Designing a minibinder for a Flavobacteriaceae cysteine-rich secretory protein family protein

How does a small protein hold on to the exposed edge of a β-strand? The backbone there offers hydrogen bonds, but water can satisfy those too, so a binder must also suit the surrounding mix of oily, polar and charged side chains. That is the problem posed by this target, a cysteine-rich secretory protein family protein from Flavobacteriaceae. All structures and effects on binding here are a prediction model's presumably reasonable guesses, and none has been measured.

The target sequence is: MKRVALITCLLTLNIMITSCSTEAPETELILVENVASLEEIKSIEIEILELINAYRITKDLSVLLKNEQIRTQTAKHTNYMITNESASHDNFFIRKSYLITHASANKVSENVACGYSNAQSVFNAWLNSETHRLNIEGDYTHFNITAEQDNNDKWYFTNIFMNTNN

The starting minibinder, 87 residues long, is: MKKSTVKFKAELVRDEDSGDLILELNLGQTVKIKDDDGDGVIKSRSFERIKVPEDADAEELLEKYKKKLKKIAKQAKKEDDDDDDDD

Predicted complex (target, then binder):
């Protein structure tokens, strides 16, 4: 008699198996929150990437795809520039070599900036400079960016482009 | 006011793993920009490696890309002069 109630619980276990998807959302929410704390994508970063691709479309250039190997490099370097309080290409050789070795890049470029307060202002500054504009217009396949503020709310930016067509 | 430094290099190297002849191109610029929102700094850097085809004249390709990089550097320097001119 009590064991027959356990068989009825097995029918509810089929519903609970379907409800395991409900528990999965809670687990995925926790995992997403933890991952988001490590790989947070900010609205200013999204805006810059969209401005670049919109501009490329107006120039009849291919749209670039985001790449997470690039993101690891832009994140490291933006934090480096904040720590050193200077926009720089320090260690560009290391970032370039990483992308050549691990992402099959044959062409890598980098635009950095500091002292701009929003996506449009840094994007305009880059477009009004020949070599920065050439990087944005370049024959690339992938890009990414990291933007972070220092303790004084000053923004630092690292935008990297690569071509993976050998 | 806009101030920049432009540097470039093109060189032929041998890839140690493949034995291929490679043309390596480097270009860099630093620009300081002053505007109403304050002083901004932007810097650019690019690197490209190009496998030289076996049937191509490598020295001719080297000179072609040196001229291209020199033209880019000249144009970037012209942008500085145009901004700094007291027209």
């Amino acid at each position: 008699m009590k064991r027959v109630a356990l068989i009825t619980c097995l029918l509810t276990l089929n519903i609970m198996i379907t409800s395991c998807s409900t528990e999965a959302p809670e687990t995925e929410l926790i995992l997403v929150e933890n991952v988001a704390s490590l790989e947070e994508i900010k609205s200013i970063e999204i805006e810059i990437l969209e401005l670049i691709n919109a501009y490329r479309i107006t120039k009849d250039l291919s749209v670039l795809l985001k790449n997470e190997q690039i993101r690891t490099q832009t994140a490291k370097h933006t934090n480096y520039m904040i720590t050193n309080e200077s926009a720089s290409h320090d260690n560009f050789f290391i970032r370039k070599s990483y992308l050549i070795t691990h992402a099959s890049a044959n062409k890598v470029s980098e635009n950095v900036a500091c002292g701009y307060s929003n996506a449009q202002s840094v994007f305009n500054a880059w477009l009004n400079s020949e070599t920065h504009r050439l990087n944005i217009e370049g024959d690339y396949t992938h890009f990414n960016i990291t933007a972070e503020q220092d303790n004084n709310d000053k923004w630092y930016f690292t935008n990297i482009f690569m071509n993976t067509n050998n | 006011m806009k101030k920049s430094t432009v540097k470039f290099k093109a060189e032929l190297v041998r890839d140690e793993d493949s034995g291929d002849l490679i043309l390596e191109l480097n270009l860099g610029q630093t620009v300081k920009i002053k505007d109403d929102d304050g002083d901004g700094v932007i810097k650019s850097r690019s690197f490209e490696r190009i496998k030289v085809p076996e049937d191509a004249d490598a020295e001719e390709l080297l000179e072609k890309y040196k001229k291209k990089l020199k033209k880019i550097a000249k144009q970037a320097k012209k942008e500085d002069d145009d901004d700094d001119d007291d027209d």

The binder's third strand, from Val41 to Arg49, pairs with the target backbone between Cys114 and Asn106. The binder's helix lies against target Glu130 and Leu134. Each step makes one or more swaps in the working design, meaning the best one so far.

What happens with D35N/F47K? Predicted affinity falls sharply, and the starting design stays. On the pairing strand, binder Phe47 rests against target Phe92, Lys96 and Ile100. Lysine keeps the backbone bond to target Val108, but loses Phe92 and Ile100 and brings a positive charge close to Lys96. This probably matters more than the swap at binder Asp35, a second-strand residue that only grazes target Tyr116, though the two are not tested apart.

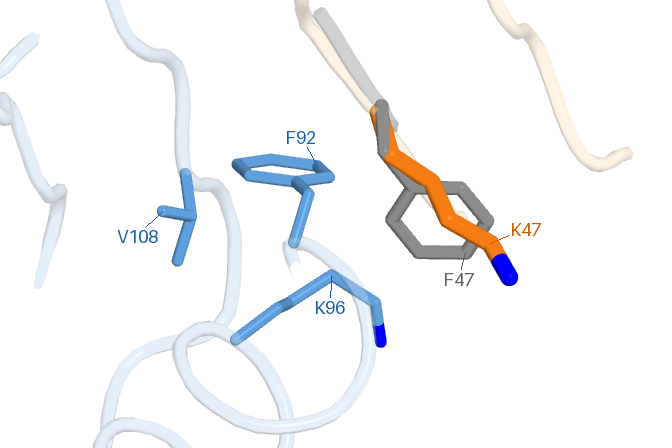
F47K, with the old side chain in gray, the new one in orange, and target Phe92, Lys96 and Val108 in blue. Only one of the repeated predictions is pictured each time, with dashes for its possible hydrogen bonds; only those that persist from model to model count as bonds in the text.

Does K2Y, in the binder's first strand, make a difference? It is predicted to be neutral and is not kept. The lysine hydrogen-bonds to the backbone of target Asn128, while tyrosine finds no steady partner, so that bond appears dispensable.

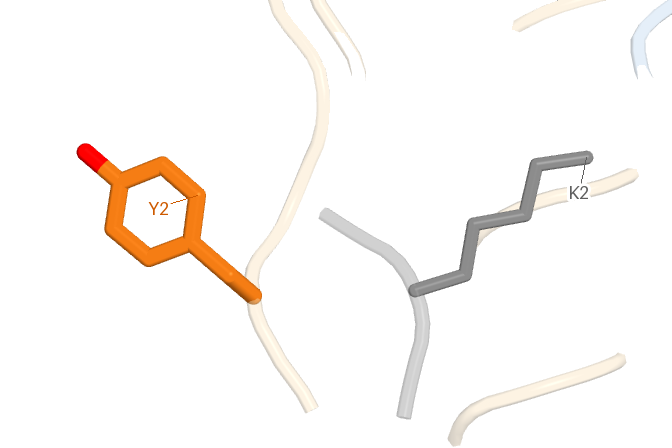
K2Y, with no target residue near enough to be drawn.

How does K43S/R45K fare on the pairing strand? It is expected to enhance affinity and becomes the working design. Binder Ser43 gives up the lysine's contacts with target Ala87 but gains a side-chain hydrogen bond to His89. Binder Lys45 lies against target His89 and Phe92 as the arginine does, while one backbone bond shifts from His89 to Asn135. A short hydroxyl side chain may suit the histidine ring, but either swap could be responsible.

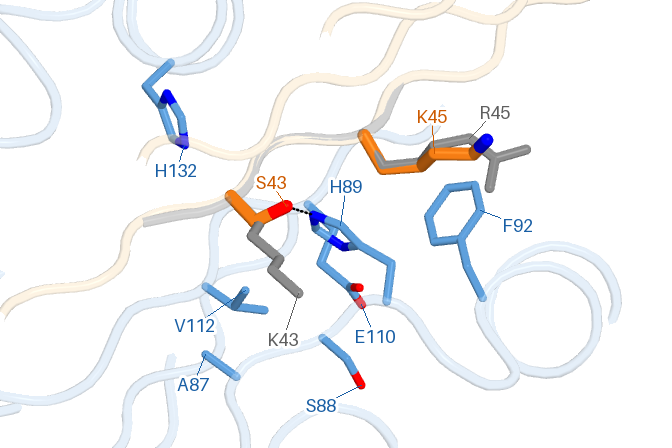
K43S/R45K among target Ala87, His89, Phe92, Glu110, Val112 and His132.

What about K45Y/Q75E? The design ranks about the same, and neither swap is carried forward. Binder Tyr45 reproduces the lysine's contacts, suggesting that either a ring or a long carbon chain can cover target His89 and Phe92. On the binder's helix, Glu75 trades the glutamine's packing against target Glu130 for a close pair of like charges, with no evident net cost.

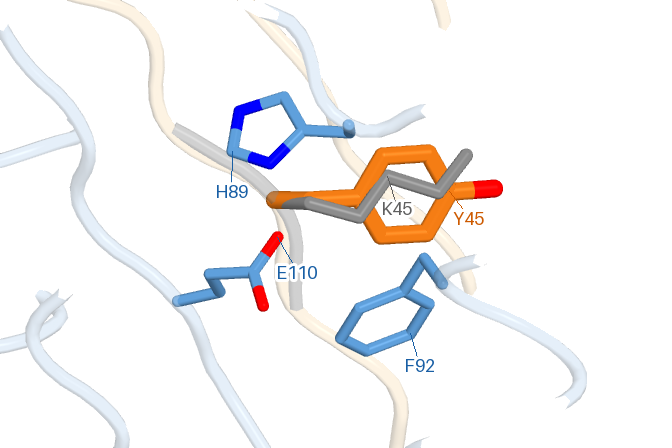
K45Y beside target His89, Phe92 and Glu110.

What does S44M do in the middle of the pairing strand? Predicted affinity rises, and Met44 joins the working design. The serine's hydrogen bond to target Thr131 disappears, while packing against Thr131 and His132 and the backbone bonds remain. Methionine gains no new partner, so the contacts alone do not explain the result. Its flexible, nonpolar chain may simply cover the same surface better.

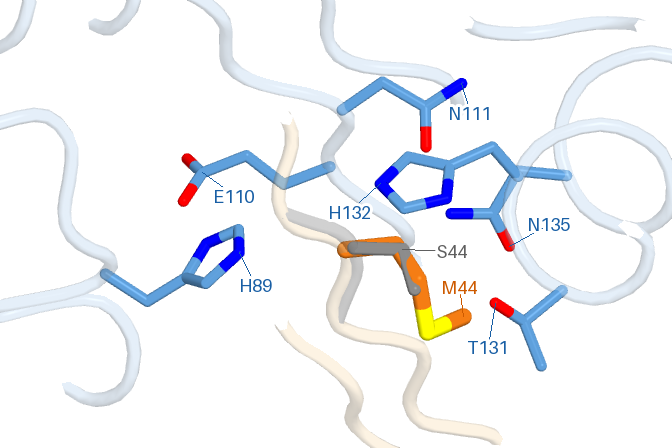
S44M with target His89, Asn111, Thr131, His132 and Asn135.

How does the strand respond to I42V/S43Y/M44N? This step ranks far lower and is discarded. Binder Val42 loses target Ala125 and picks up Ala113. Binder Tyr43 spreads over target Ala87 and Ser88, and binder Asn44 bonds to target Asn111 and Asn135, but both positions lose their hydrogen bonds to His89. The new contacts may come at the price of a well-seated strand, although no single swap can be blamed.

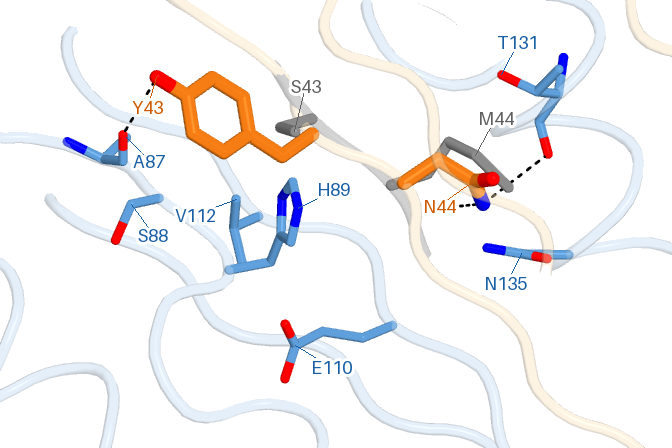
S43Y/M44N near target Ala87, Ser88, His89, Thr131 and Asn135.

Does K74E/E79Q, on the binder's helix, change the picture? Predicted affinity holds steady, so the working design stands. Position 74 has no lasting target contact with either residue. Binder Glu79 bonds to the backbone of target Glu130 and forms a salt bridge with Arg133, but also sits near Glu130's negative charge. Glutamine gives up attraction and repulsion together, and the losses may cancel.

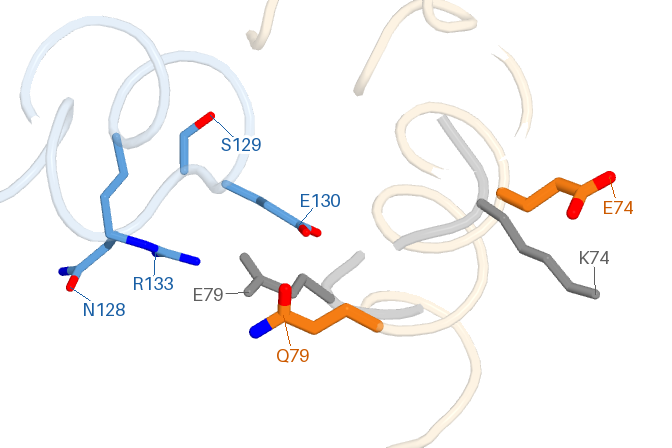
K74E/E79Q with target Asn128, Ser129, Glu130 and Arg133.

What comes of replacing two glycines, in G28S/G40Y? The pair is predicted to be neutral and is set aside. Position 28, in the binder's second strand, makes no steady contact either way. Early in the third strand, Tyr40 settles against target Gly115 and Tyr116, where glycine only brushes the surface. Added contact does not always improve a prediction.

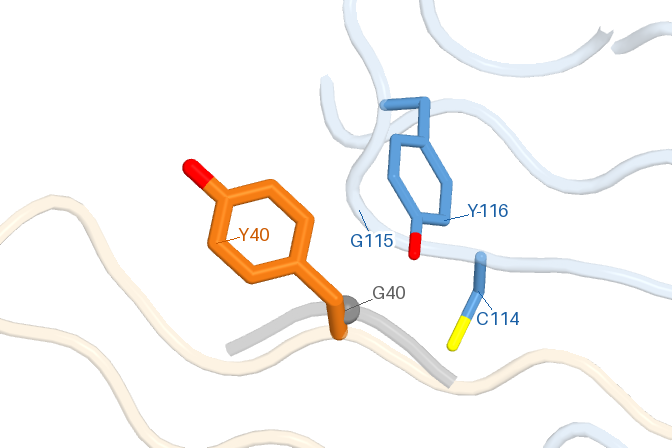
G40Y next to target Cys114, Gly115 and Tyr116.

Where does M44L/F47Q/E79L land? It is expected to hurt badly and is dropped. Binder Leu44 keeps the methionine's partners, and Leu79 retains only packing against target Glu130. Binder Gln47 hydrogen-bonds to target Lys96 but leaves Phe92 and Ile100. The same nonpolar contacts vanish with F47K, which makes losing the ring the likeliest cause, though it is not isolated.

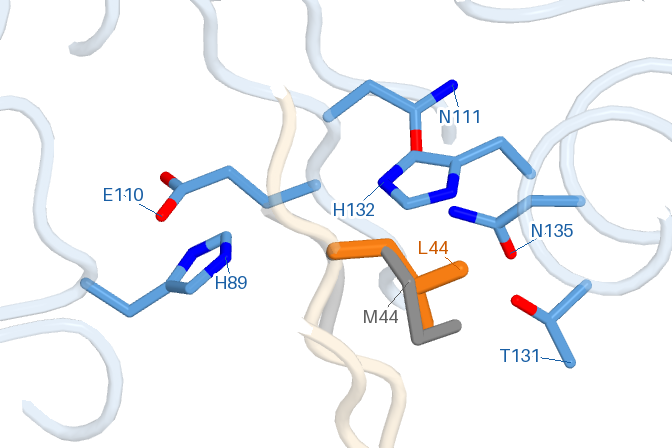
M44L amid target His89, Asn111, Thr131, His132 and Asn135.

What is the effect of R49E/E79N? The ranking hardly moves, and the working design is unchanged. At the end of the pairing strand, binder Glu49 keeps the backbone bond to target Asn106 despite the reversed charge and lost packing. Binder Asn79 only skims target Glu130 and has no salt bridge to Arg133. Neither original side chain seems essential.

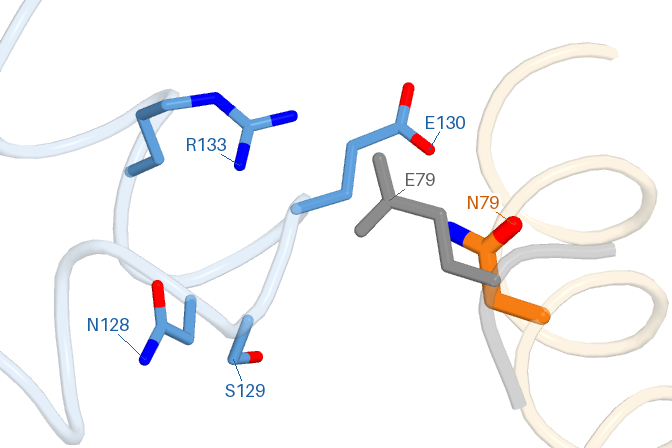
E79N alongside target Asn128, Ser129, Glu130 and Arg133.

And I42D/M44Q? These swaps are expected to reduce affinity greatly and are not kept. Binder Ile42 nestles among target Tyr116, Ala125, Trp126 and His132, whereas aspartate touches only Tyr116. A charge is costly to take out of water, so it probably suits this largely nonpolar pocket poorly. Binder Gln44 adds contacts with target Asn111 and Asn135, yet may share the blame.

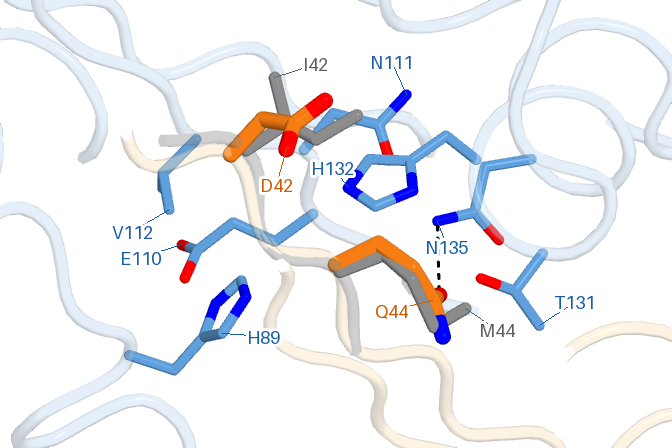
I42D/M44Q with target Asn111, Val112, Thr131, His132 and Asn135.

How does V41F/D85S compare? It ranks level with the working design, which stays. Binder Phe41 keeps the valine's packing and backbone bond with target Cys114 and also reaches Ala87, so there appears to be room for a ring but little reward. Position 85, in the binder's acidic end, has no steady target contact before or after.

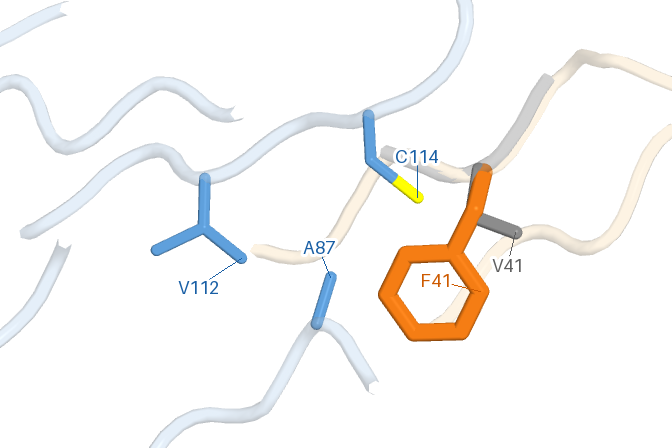
V41F beside target Ala87, Val112 and Cys114.

What does M44R do by itself? It is predicted to be strongly deleterious, so binder Met44 remains. Arginine still lies against target Thr131 and His132 and adds hydrogen bonds to Asn135 and the Thr131 backbone, while binder Lys45 loses its backbone bond to Asn135. The new bonds presumably cannot repay the cost of fitting a bulky, charged group here.

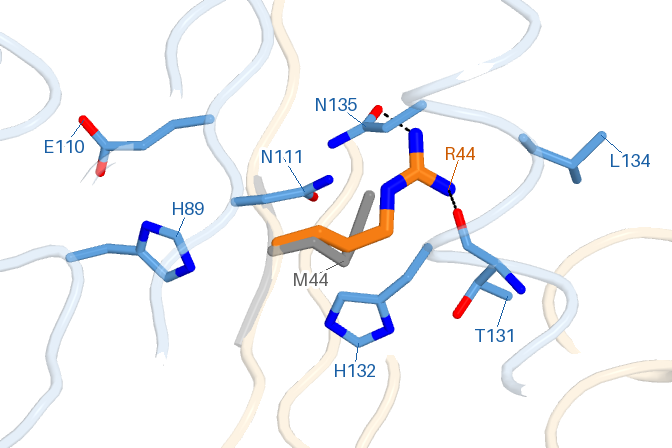
M44R among target His89, Thr131, His132, Leu134 and Asn135.

What follows from D35R/G40Y/Q75R? The step is expected to help, and all three swaps enter the working design. Binder Arg75 adds a salt bridge to the packing that glutamine makes with target Glu130, and binder Glu79 no longer crowds that negative charge. Binder Tyr40 again covers target Gly115 and Tyr116, while position 35 has no steady contact. Since G28S/G40Y is predicted to be neutral, better charge pairing is a plausible explanation, but no swap can take sole credit.

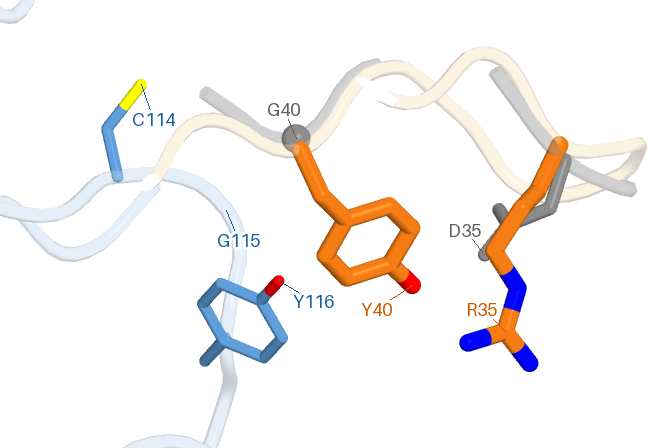
D35R/G40Y with target Cys114, Gly115 and Tyr116.

How does S43P/I72T turn out? Predicted affinity falls, and both swaps are left behind. Proline has neither a hydroxyl nor a backbone NH, and binder positions 43 and 44 lose their hydrogen bonds to target His89, although pairing with Val112 persists. On the binder's helix, Thr72 scarcely reaches target Leu134, which isoleucine rests against. Either loss could contribute.

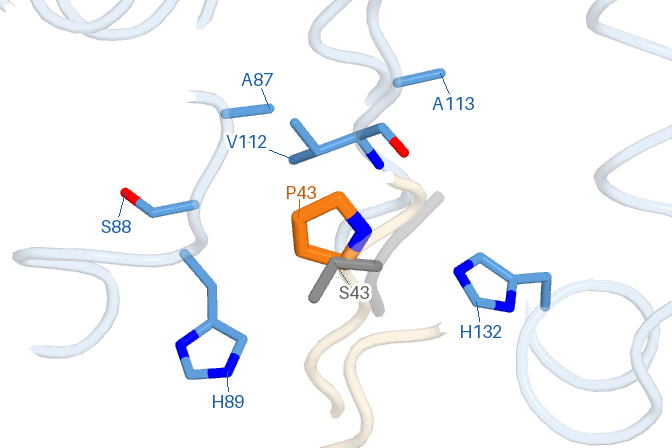
S43P near target Ala87, Ser88, His89, Val112 and His132.

What about Y40F/R49P/I72V? The set is predicted to be neutral and is not adopted. Binder Phe40 keeps the tyrosine's contacts, and Pro49 exchanges the backbone bond to target Asn106 for packing against Asn106 and Lys107. Binder Val72 largely lets go of target Leu134, as threonine does, which hints that proline at 43 is the costlier swap in the previous step.

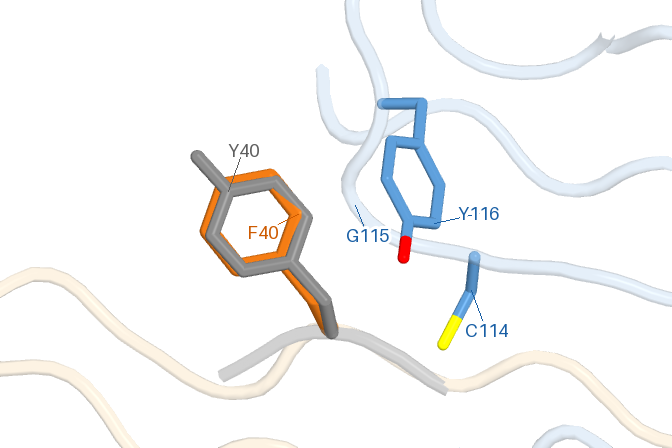
Y40F against target Cys114, Gly115 and Tyr116.

Does D39L/Y40F shift the balance? Predicted affinity is essentially unchanged, and the working design stays. At the start of the binder's third strand, aspartate and leucine alike only graze target Cys114, Gly115 and Lys154. Binder Phe40 again covers target Gly115 and Tyr116, so the tyrosine hydroxyl seems to add little.

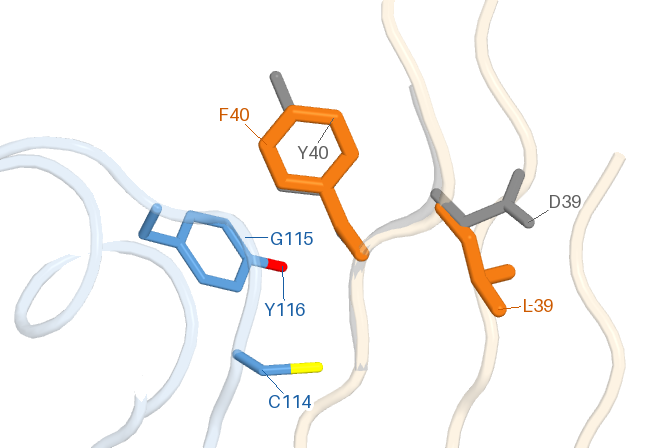
D39L/Y40F beside target Cys114, Gly115 and Tyr116.

The best design overall carries D35R/G40Y/K43S/S44M/R45K/Q75R. It ranks far higher than the start, and its interface is predicted with confidence.

Its sequence is: MKKSTVKFKAELVRDEDSGDLILELNLGQTVKIKRDDGDYVISMKSFERIKVPEDADAEELLEKYKKKLKKIAKRAKKEDDDDDDDD

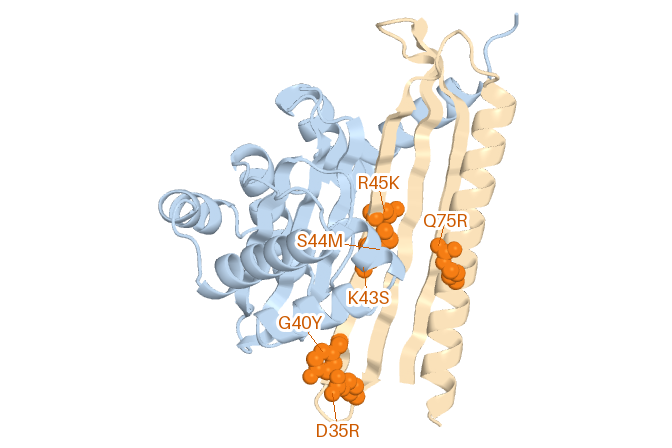
The whole final complex, with the target in pale blue, the binder in pale orange and side chains that differ from the start as orange spheres.

So what does this target want from a binder? The predictions favor a strand that pairs with target Val108, Glu110, Val112 and Cys114, with nonpolar anchors along it: binder Ile42 in the pocket by target Trp126, and binder Phe47 against target Phe92 and Ile100. Between them they favor methionine at 44, the only gain traced to a single swap, and a small hydrogen-bonding residue such as serine at 43, with lysine or tyrosine at 45 over target His89 and Phe92. Arginine at 75, facing target Glu130, and a ring at 40 belong to a favored combination that also includes arginine at 35.

Binder positions 2, 39, 41, 49 and 79 appear tolerant. The predictions disfavor arginine at 44, along with designs that put polar or charged side chains at 42 or 47 or give up the strand's hydrogen bonds to target His89.